The target was a 3D domain-containing protein from Gammaproteobacteria.

Target sequence: MALALAVLGTSPAHADSAATWETLEVTATSFTLAEEETKQGNIGLTAFGDQLEPGDKAIAVSRDLIRLGLTHGTKVRVEGLPGTYTVQDKMHRRWRNKIDILFAKRKRALKWGRKNIEIQYLVAGAN

Starting antibody Fv, with the heavy (H:) and light (L:) chains each numbered sequentially: VH: QVQLQQSGAELARPGASVKLSCKASGYTFTDFNINWVKQRTGQGLEWIGEIDFLMDEIYYNEKFKGKATLTADKSSSTAYMQLSSLTSEDSAVYFCTRHNVGITKKIEPSWYWGQGTLVTVSA VL: QAVVTQESALTTSPGETVTLTCRSSTGADMTKLDANWVQEKPDHLFTGLIGGTSNRIPGVPARFSGSLIGDKAALTITGAQTEDEAIYFCALDTPSGIVFGGGTKLTVL

Predicted starting complex, target first:
Amino acid sequence: MALALAVLGTSPAHADSAATWETLEVTATSFTLAEEETKQGNIGLTAFGDQLEPGDKAIAVSRDLIRLGLTHGTKVRVEGLPGTYTVQDKMHRRWRNKIDILFAKRKRALKWGRKNIEIQYLVAGAN
Amino acid sequence: QVQLQQSGAELARPGASVKLSCKASGYTFTDFNINWVKQRTGQGLEWIGEIDFLMDEIYYNEKFKGKATLTADKSSSTAYMQLSSLTSEDSAVYFCTRHNVGITKKIEPSWYWGQGTLVTVSA
Amino acid sequence: QAVVTQESALTTSPGETVTLTCRSSTGADMTKLDANWVQEKPDHLFTGLIGGTSNRIPGVPARFSGSLIGDKAALTITGAQTEDEAIYFCALDTPSGIVFGGGTKLTVL
Repeated sequence: MALALAVLGTSPAHADSAATWETLEVTATSFTLAEEETKQGNIGLTAFGDQLEPGDKAIAVSRDLIRLGLTHGTKVRVEGLPGTYTVQDKMHRRWRNKIDILFAKRKRALKWGRKNIEIQYLVAGAN
Repeated sequence: QVQLQQSGAELARPGASVKLSCKASGYTFTDFNINWVKQRTGQGLEWIGEIDFLMDEIYYNEKFKGKATLTADKSSSTAYMQLSSLTSEDSAVYFCTRHNVGITKKIEPSWYWGQGTLVTVSA
Repeated sequence: QAVVTQESALTTSPGETVTLTCRSSTGADMTKLDANWVQEKPDHLFTGLIGGTSNRIPGVPARFSGSLIGDKAALTITGAQTEDEAIYFCALDTPSGIVFGGGTKLTVL
């Protein structure tokens, strides 16, 4: 009894769609969901419909950065912070060249303050 | 060179309207926002409003809603501000500005000011 | 509406360091805003100095610097010169618009 098992789920490598990291200098501030609790509305619900929780590695971006490719779900490395962040929100309409970083605790956010920093963001392969 | 060339002085009567112009040169007009600022003699500065070309929006200081109307003609790289129902309180120098806070390597900070347009409202 | 407060006048001498400050009356977190500085000299000659709180505009002398000090934005002139005698305006760029301070008249004697 010969069972023909199709080898499914393995595909040729997609070398021509490799993602690359792009570099950008931004102004970076920070926020916590505790600060959001003093505002009216749904705490942690973002403009993209994501529900943020303390400890998430999430950032909000200014609208000009969305046009550069920092769209919802884009992976971001932040100078001075470990790990990889995800774009999950957008900032107020008048802001330019800014990100806002979610921290779990207010003391950590205050220590971060405001910095001009380098970020790297992951862009799908060209062409 | 970036230049904001404003229209000449205006003499108007109470109740009239005036339309000021601000012609931009030396850069791509729609890449940067235009702001309008009022300065009364011996007084500080007041922000009137901003044309945001990226978001295609116009923002006003609440104090100037109904007083000032901001428009632009992209084909001539010219911003306009109309002041309506003029009173003596509208006598001032009015500036257009191009303001950028600059952070990235490719965008440096700048704050270019037009030369100002004197508006005099008298009976 | 927020009020932006600056010193009305300061006096310094050539070679001295002087710091001008800028504060929001609402106690807004200054790390969230952009503080900008512009110099006015006679006949409405406006020159931008600082954008984004700390970014010196190209061509502005290195003696001018912007920073945050506590709950205030600050413009520091390190080694003031006689030509620095002018009125200095702070402008806070907020989500709802730009708010100018009343201006600080700096006298250099």

All structures and binding effects here were computed rather than measured, so they may be mistaken.

## Mutant 1: L:Pro95

Changing L:proline 95 to tyrosine was predicted to diminish binding greatly. The CDR-L3 proline had rested against His92 and Trp95 in a target loop (target residues carry no prefix), and the mutant could not be placed with confidence. Proline is compact and restrains the backbone, so tyrosine may have both crowded the site and loosened the CDR.

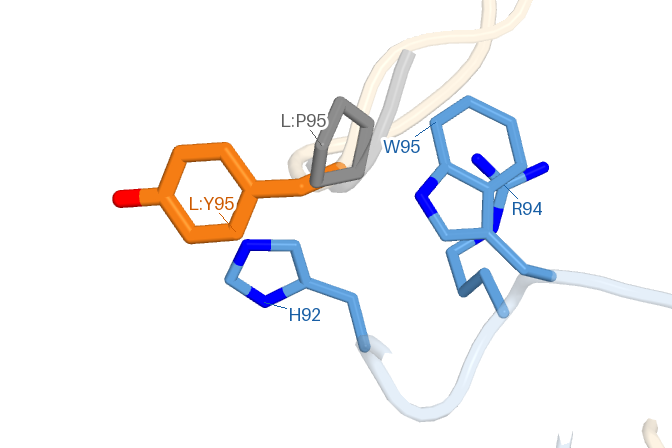
L:proline 95 to tyrosine, overlaid on the earlier pose near His92, Arg94 and Trp95, with the old side chain gray, the new one orange and target residues blue. The close-ups each come from a single predicted structure, whose polar contacts are dashed; a bond that most other predictions lack is treated as absent in the text.

## Mutant 2: L:Ser96

The mutation of L:serine 96 to glutamate scored far above the starting design and became the incumbent. Both side chains only grazed Arg94, and elsewhere H:Asn33 lost its hydrogen bond to Arg96. An extra negative charge might have suited this arginine-rich loop, but the contacts did not explain the gain.

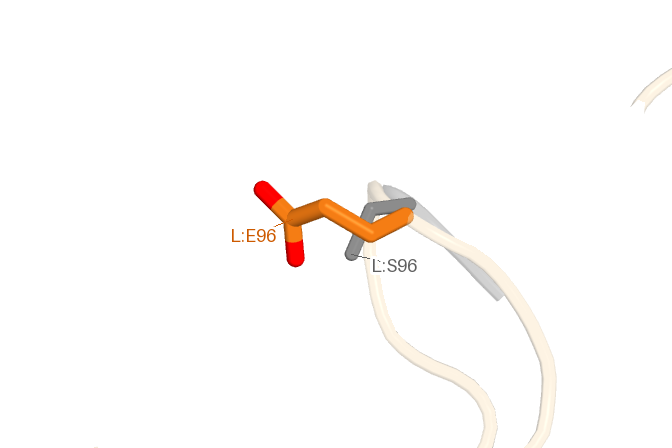
L:serine 96 to glutamate, with no target residue close enough to be drawn.

## Mutant 3: H:Leu54 and H:Ile103

Together, H:leucine 54 to lysine and H:isoleucine 103 to leucine were far inferior to the incumbent by the score. The CDR-H2 leucine had packed against Arg63, Asp64 and Arg96, and the CDR-H3 isoleucine against the strand residues Glu25, Val26 and Asn116. No reliable pose emerged. Lysine may have been repelled by the arginines, or leucine's different branching may have fitted the strands poorly, but the effects could not be separated.

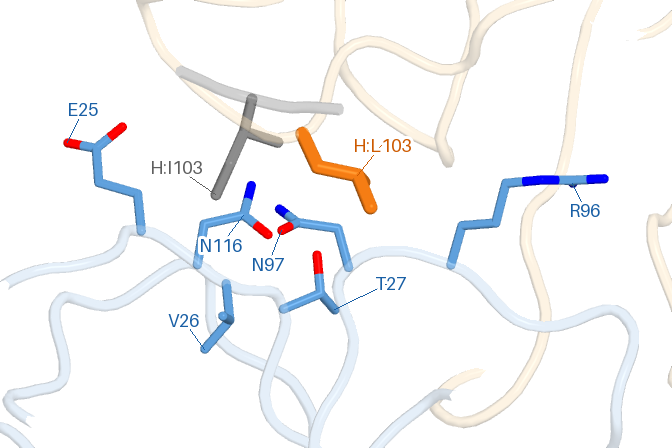
H:isoleucine 103 to leucine, with target residues including Glu25, Val26 and Asn116.

## Mutant 4: L:Asp93 and L:Gly97

A mutant combining L:aspartate 93 to leucine with L:glycine 97 to arginine was predicted to bind much worse. In CDR-L3, the aspartate had formed a salt bridge with Arg94, while the glycine lay at that residue's fringe. The mutant's placement was uncertain. Removing an acid and adding a base beside a target arginine plausibly hurt, though neither mutation could be singled out.

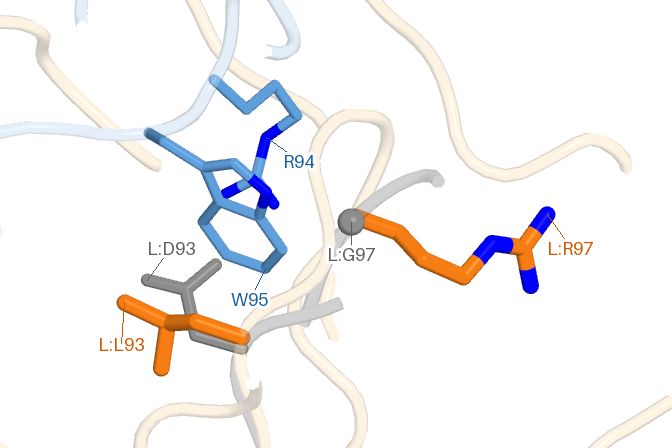
L:aspartate 93 to leucine and L:glycine 97 to arginine, overlaid on the earlier pose near Arg94 and Trp95.

## Mutant 5: L:Thr31

With L:threonine 31 changed to proline, the score was about level with the incumbent's, and the mutation was not kept. This CDR-L1 position stopped packing against Arg114 but retained its backbone hydrogen bond to it, while L:Lys32 gained a backbone hydrogen bond to Lys98. The main chain seemed to matter more here than the side chain.

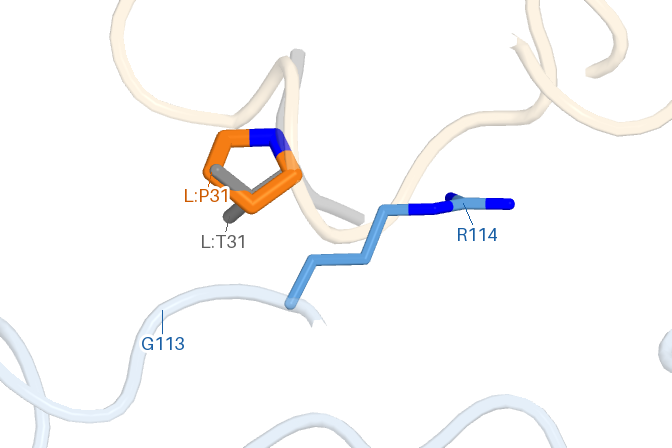
L:threonine 31 to proline, beside Gly113 and Arg114.

## Mutant 6: L:Gly52 and L:Gly97

Pairing L:glycine 52 to asparagine with L:glycine 97 to leucine scored far below the incumbent. In CDR-L2, the glycine's backbone hydrogen bond to Arg114 gave way to asparagine hydrogen bonds with Thr27 and Arg114. L:Leu97, like the glycine before it, hardly reached Arg94.

The heavy chain gained contacts with the helix residues Arg63 and Arg67, but lost the packing of H:Leu54 on Arg96 and of H:Thr104 on Glu25. Either glycine may have provided space or a backbone shape that larger residues could not.

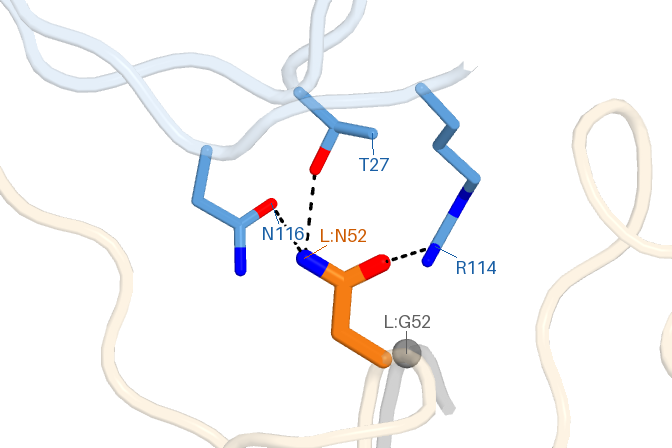
L:glycine 52 to asparagine, near Thr27, Arg114 and Asn116.

## Mutant 7: H:Gly102

Mutating H:glycine 102 to isoleucine was predicted to diminish binding. The CDR-H3 glycine had made no consistent contact, whereas isoleucine packed against Arg96 and Asn97. H:Lys105 gained a backbone hydrogen bond to Glu25, and CDR-H2 added contacts with the helix.

However, H:Ile103 came off Glu25 and Val26, and H:Leu54 off Arg96. In this background, the new contacts apparently did not make up for those displaced.

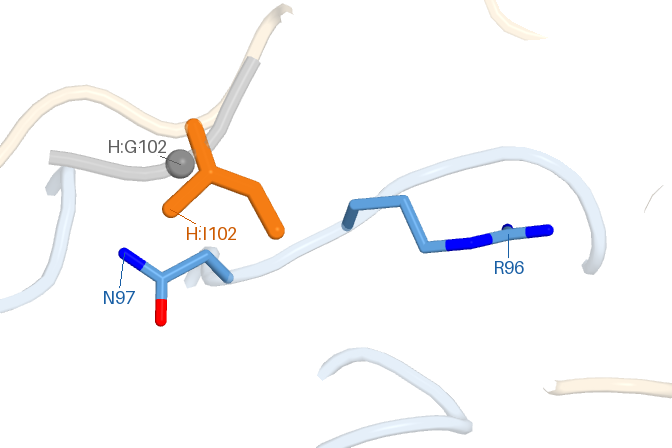
H:glycine 102 to isoleucine, next to Arg96 and Asn97.

## Mutant 8: L:Gly97

On its own, L:glycine 97 to glutamine was greatly inferior by the score. A marginal contact with Arg94 became a backbone hydrogen bond, and the heavy chain added contacts with Arg63, Arg96 and Asn97, but L:Lys32 lost its salt bridge to Asp100.

Those changes did not clearly account for so large a drop. Every mutant replacing this glycine had fared badly, suggesting that CDR-L3 needed its small size or backbone freedom, although only this one tested the position alone.

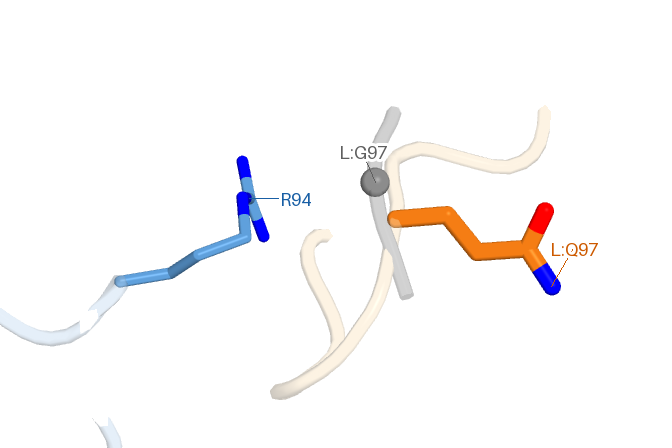
L:glycine 97 to glutamine, beside Arg94.

## Mutant 9: L:Asp93

Predicted binding was much worse after L:aspartate 93 was changed to phenylalanine. The ring could not reproduce the salt bridge to Arg94, and no dependable pose was found. As with the earlier leucine, either the lost charge or the added hydrophobic bulk could have been responsible.

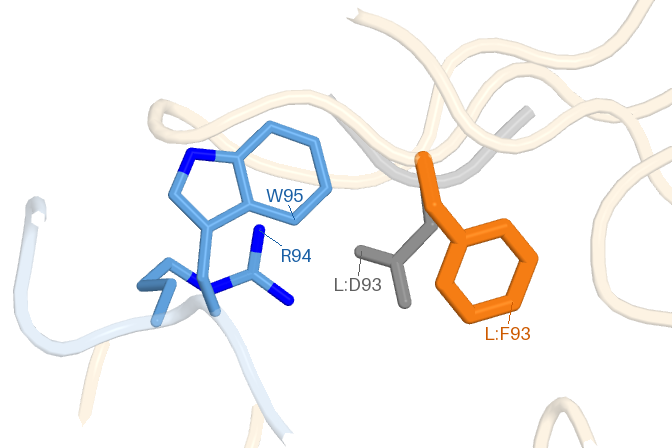
L:aspartate 93 to phenylalanine, near Arg94 and Trp95.

## Mutant 10: L:Ile98

The mutation of L:isoleucine 98 to threonine was predicted to boost binding, and it joined L:Glu96 in a new incumbent. Isoleucine had only brushed Arg94, whereas threonine hydrogen-bonded to it, as did the backbone of L:Gly97. Threonine keeps the branched shape but adds a hydroxyl, which probably made it a better neighbor for arginine.

The L:Asp93 salt bridge to Arg94 disappeared, so that bond alone was unlikely to explain the earlier results at L:Asp93.

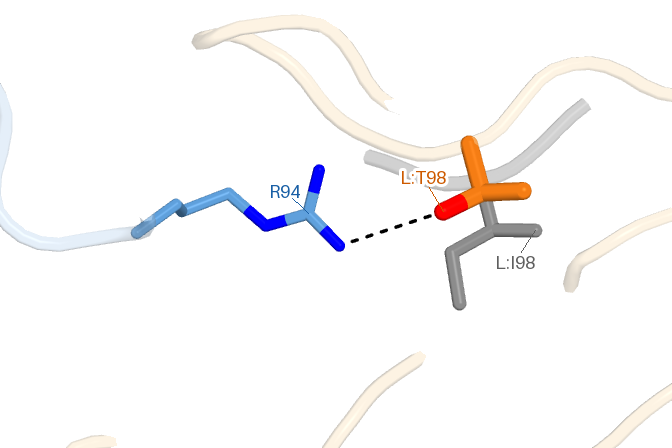
L:isoleucine 98 to threonine, beside Arg94.

## Mutant 11: L:Lys32

Changing L:lysine 32 to tyrosine scored well below the new incumbent, a large drop. The CDR-L1 lysine had hydrogen-bonded to the backbone of Ser30 and formed a salt bridge with Asp100. Tyrosine instead packed against and hydrogen-bonded to Trp95, while H:Ile103 gained a backbone hydrogen bond to Asn116. Although much of the site was basic, this spot seemed to prefer a flexible, positively charged side chain.

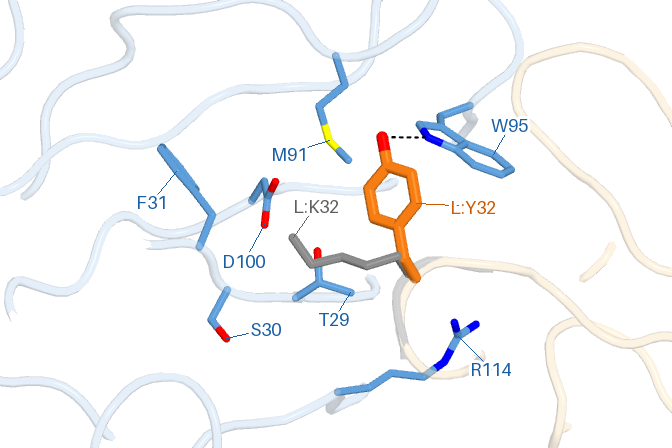
L:lysine 32 to tyrosine, among target residues including Ser30, Trp95 and Asp100.

## Mutant 12: L:Asp34

The mutant carrying L:aspartate 34 to asparagine was predicted to bind far worse. This CDR-L1 aspartate had formed salt bridges with Lys98 and Arg114, and without it the model found no convincing pose. Asparagine is nearly the same size but neutral, which pointed to charge as the important property.

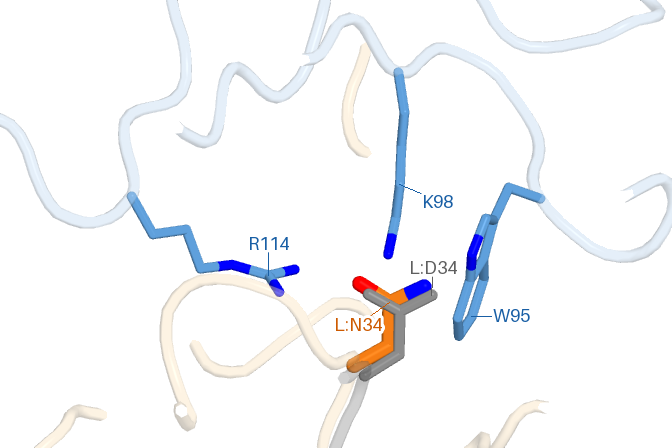
L:aspartate 34 to asparagine, overlaid on the earlier pose near Trp95, Lys98 and Arg114.

## Mutant 13: L:Asp34

By the score, L:aspartate 34 to tyrosine was far inferior to the incumbent. The binding mode was again unresolved. Tyrosine offered Lys98 and Arg114 no countercharge, and its size may have been a further problem, though the asparagine result suggested that losing the charge was enough.

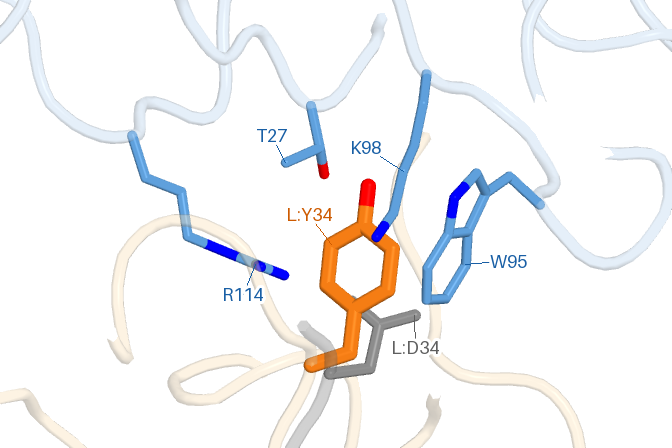
L:aspartate 34 to tyrosine, overlaid on the earlier pose near Thr27, Trp95, Lys98 and Arg114.

## Mutant 14: H:Leu54

Swapping H:leucine 54 to phenylalanine scored below the incumbent. Leucine had packed against Asp64, Arg67 and Arg96, with a backbone hydrogen bond to Arg67. Phenylalanine packed against only Arg63 and Asp64, and that hydrogen bond was gone. The flat, larger ring seemed less able to fit between the target's helix and loop.

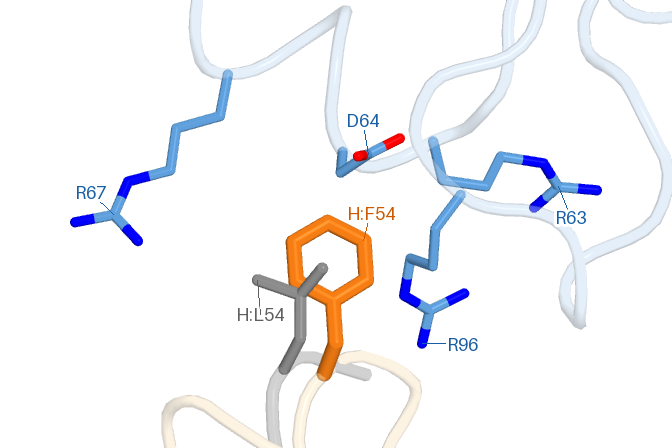
H:leucine 54 to phenylalanine, near Arg63, Asp64, Arg67 and Arg96.

## Mutant 15: H:Gly102 and L:Glu96

Combining H:glycine 102 to isoleucine with L:glutamate 96 to serine was predicted to boost binding, and this mutant became the incumbent. H:Ile102 made only slight contact with Arg96, where glycine had made no steady contact, and the restored serine stayed as peripheral to Arg94 as the glutamate had been.

The larger change was along CDR-H3. H:Ile103 left Glu25, Val26 and Asn116, while H:Lys105 gained a salt bridge to Glu22 and a main-chain hydrogen bond with Glu25. The backbone of H:Ile107 also bonded to Glu25. This new grip on the strand may have produced the gain, but neither mutation could take the credit alone. The same isoleucine had scored worse alongside L:Glu96 and L:Ile98, so its effect probably depended on context.

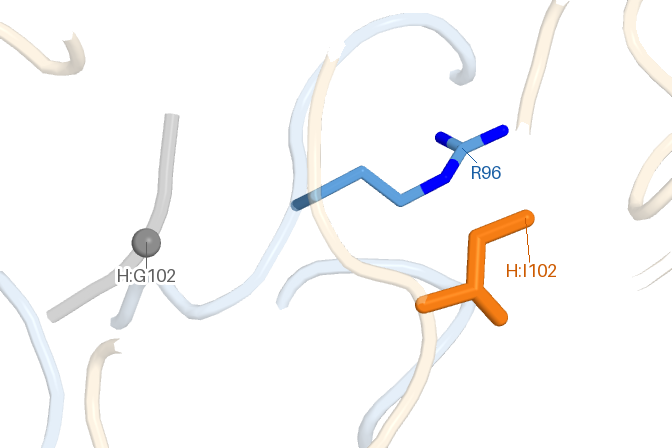
H:glycine 102 to isoleucine near Arg96, with the old binder overlaid on the new pose.

## The resulting design and the target's preferences

Mutant 15 was the best overall and was predicted to bind far better than the start, with a confidently modelled interface. It differed from the start only by H:glycine 102 to isoleucine and L:isoleucine 98 to threonine.

Final sequence: VH: QVQLQQSGAELARPGASVKLSCKASGYTFTDFNINWVKQRTGQGLEWIGEIDFLMDEIYYNEKFKGKATLTADKSSSTAYMQLSSLTSEDSAVYFCTRHNVIITKKIEPSWYWGQGTLVTVSA VL: QAVVTQESALTTSPGETVTLTCRSSTGADMTKLDANWVQEKPDHLFTGLIGGTSNRIPGVPARFSGSLIGDKAALTITGAQTEDEAIYFCALDTPSGTVFGGGTKLTVL

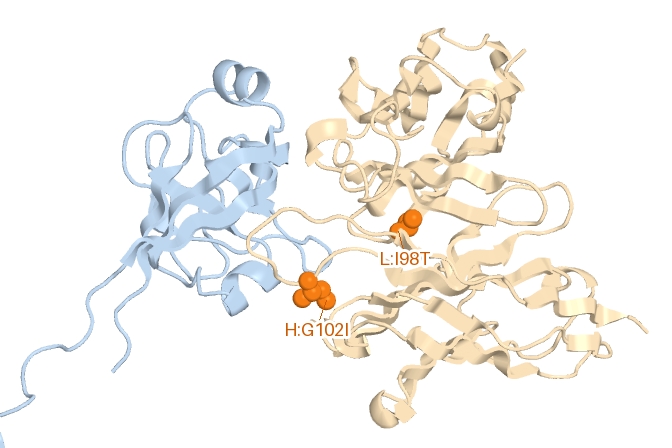
The whole final complex, with the target pale blue, the binder pale orange and the side chains that differ from the start as orange spheres.

The predictions favored acidic and polar partners for the target's basic residues. The clearest case was L:Asp34 against Lys98 and Arg114. H:Glu50, H:Asp52 and H:Glu57, though never mutated, paired with Arg94, Arg96 and Arg93 respectively, and the small polar L:Thr98 also suited Arg94. Positive charge was favored locally at L:Lys32, by Ser30, and H:Lys105 paired with Glu22.

For packing, the models favored compact L:Pro95 against His92 and Trp95, and aliphatic H:Leu54 between the helix and Arg96. In the final pose, H:Ile107 covered Glu25, Val26 and Asn116, while H:Ile103 lay against Asp64 and Leu68.

The predictions argued against neutralizing L:Asp34, putting hydrophobic bulk at L:Asp93 or replacing L:Gly97, and they disfavored every aromatic substitution tried. New contacts were a poor guide on their own, so the predictions favored judging each mutation by what it displaced and by the mutations that accompanied it.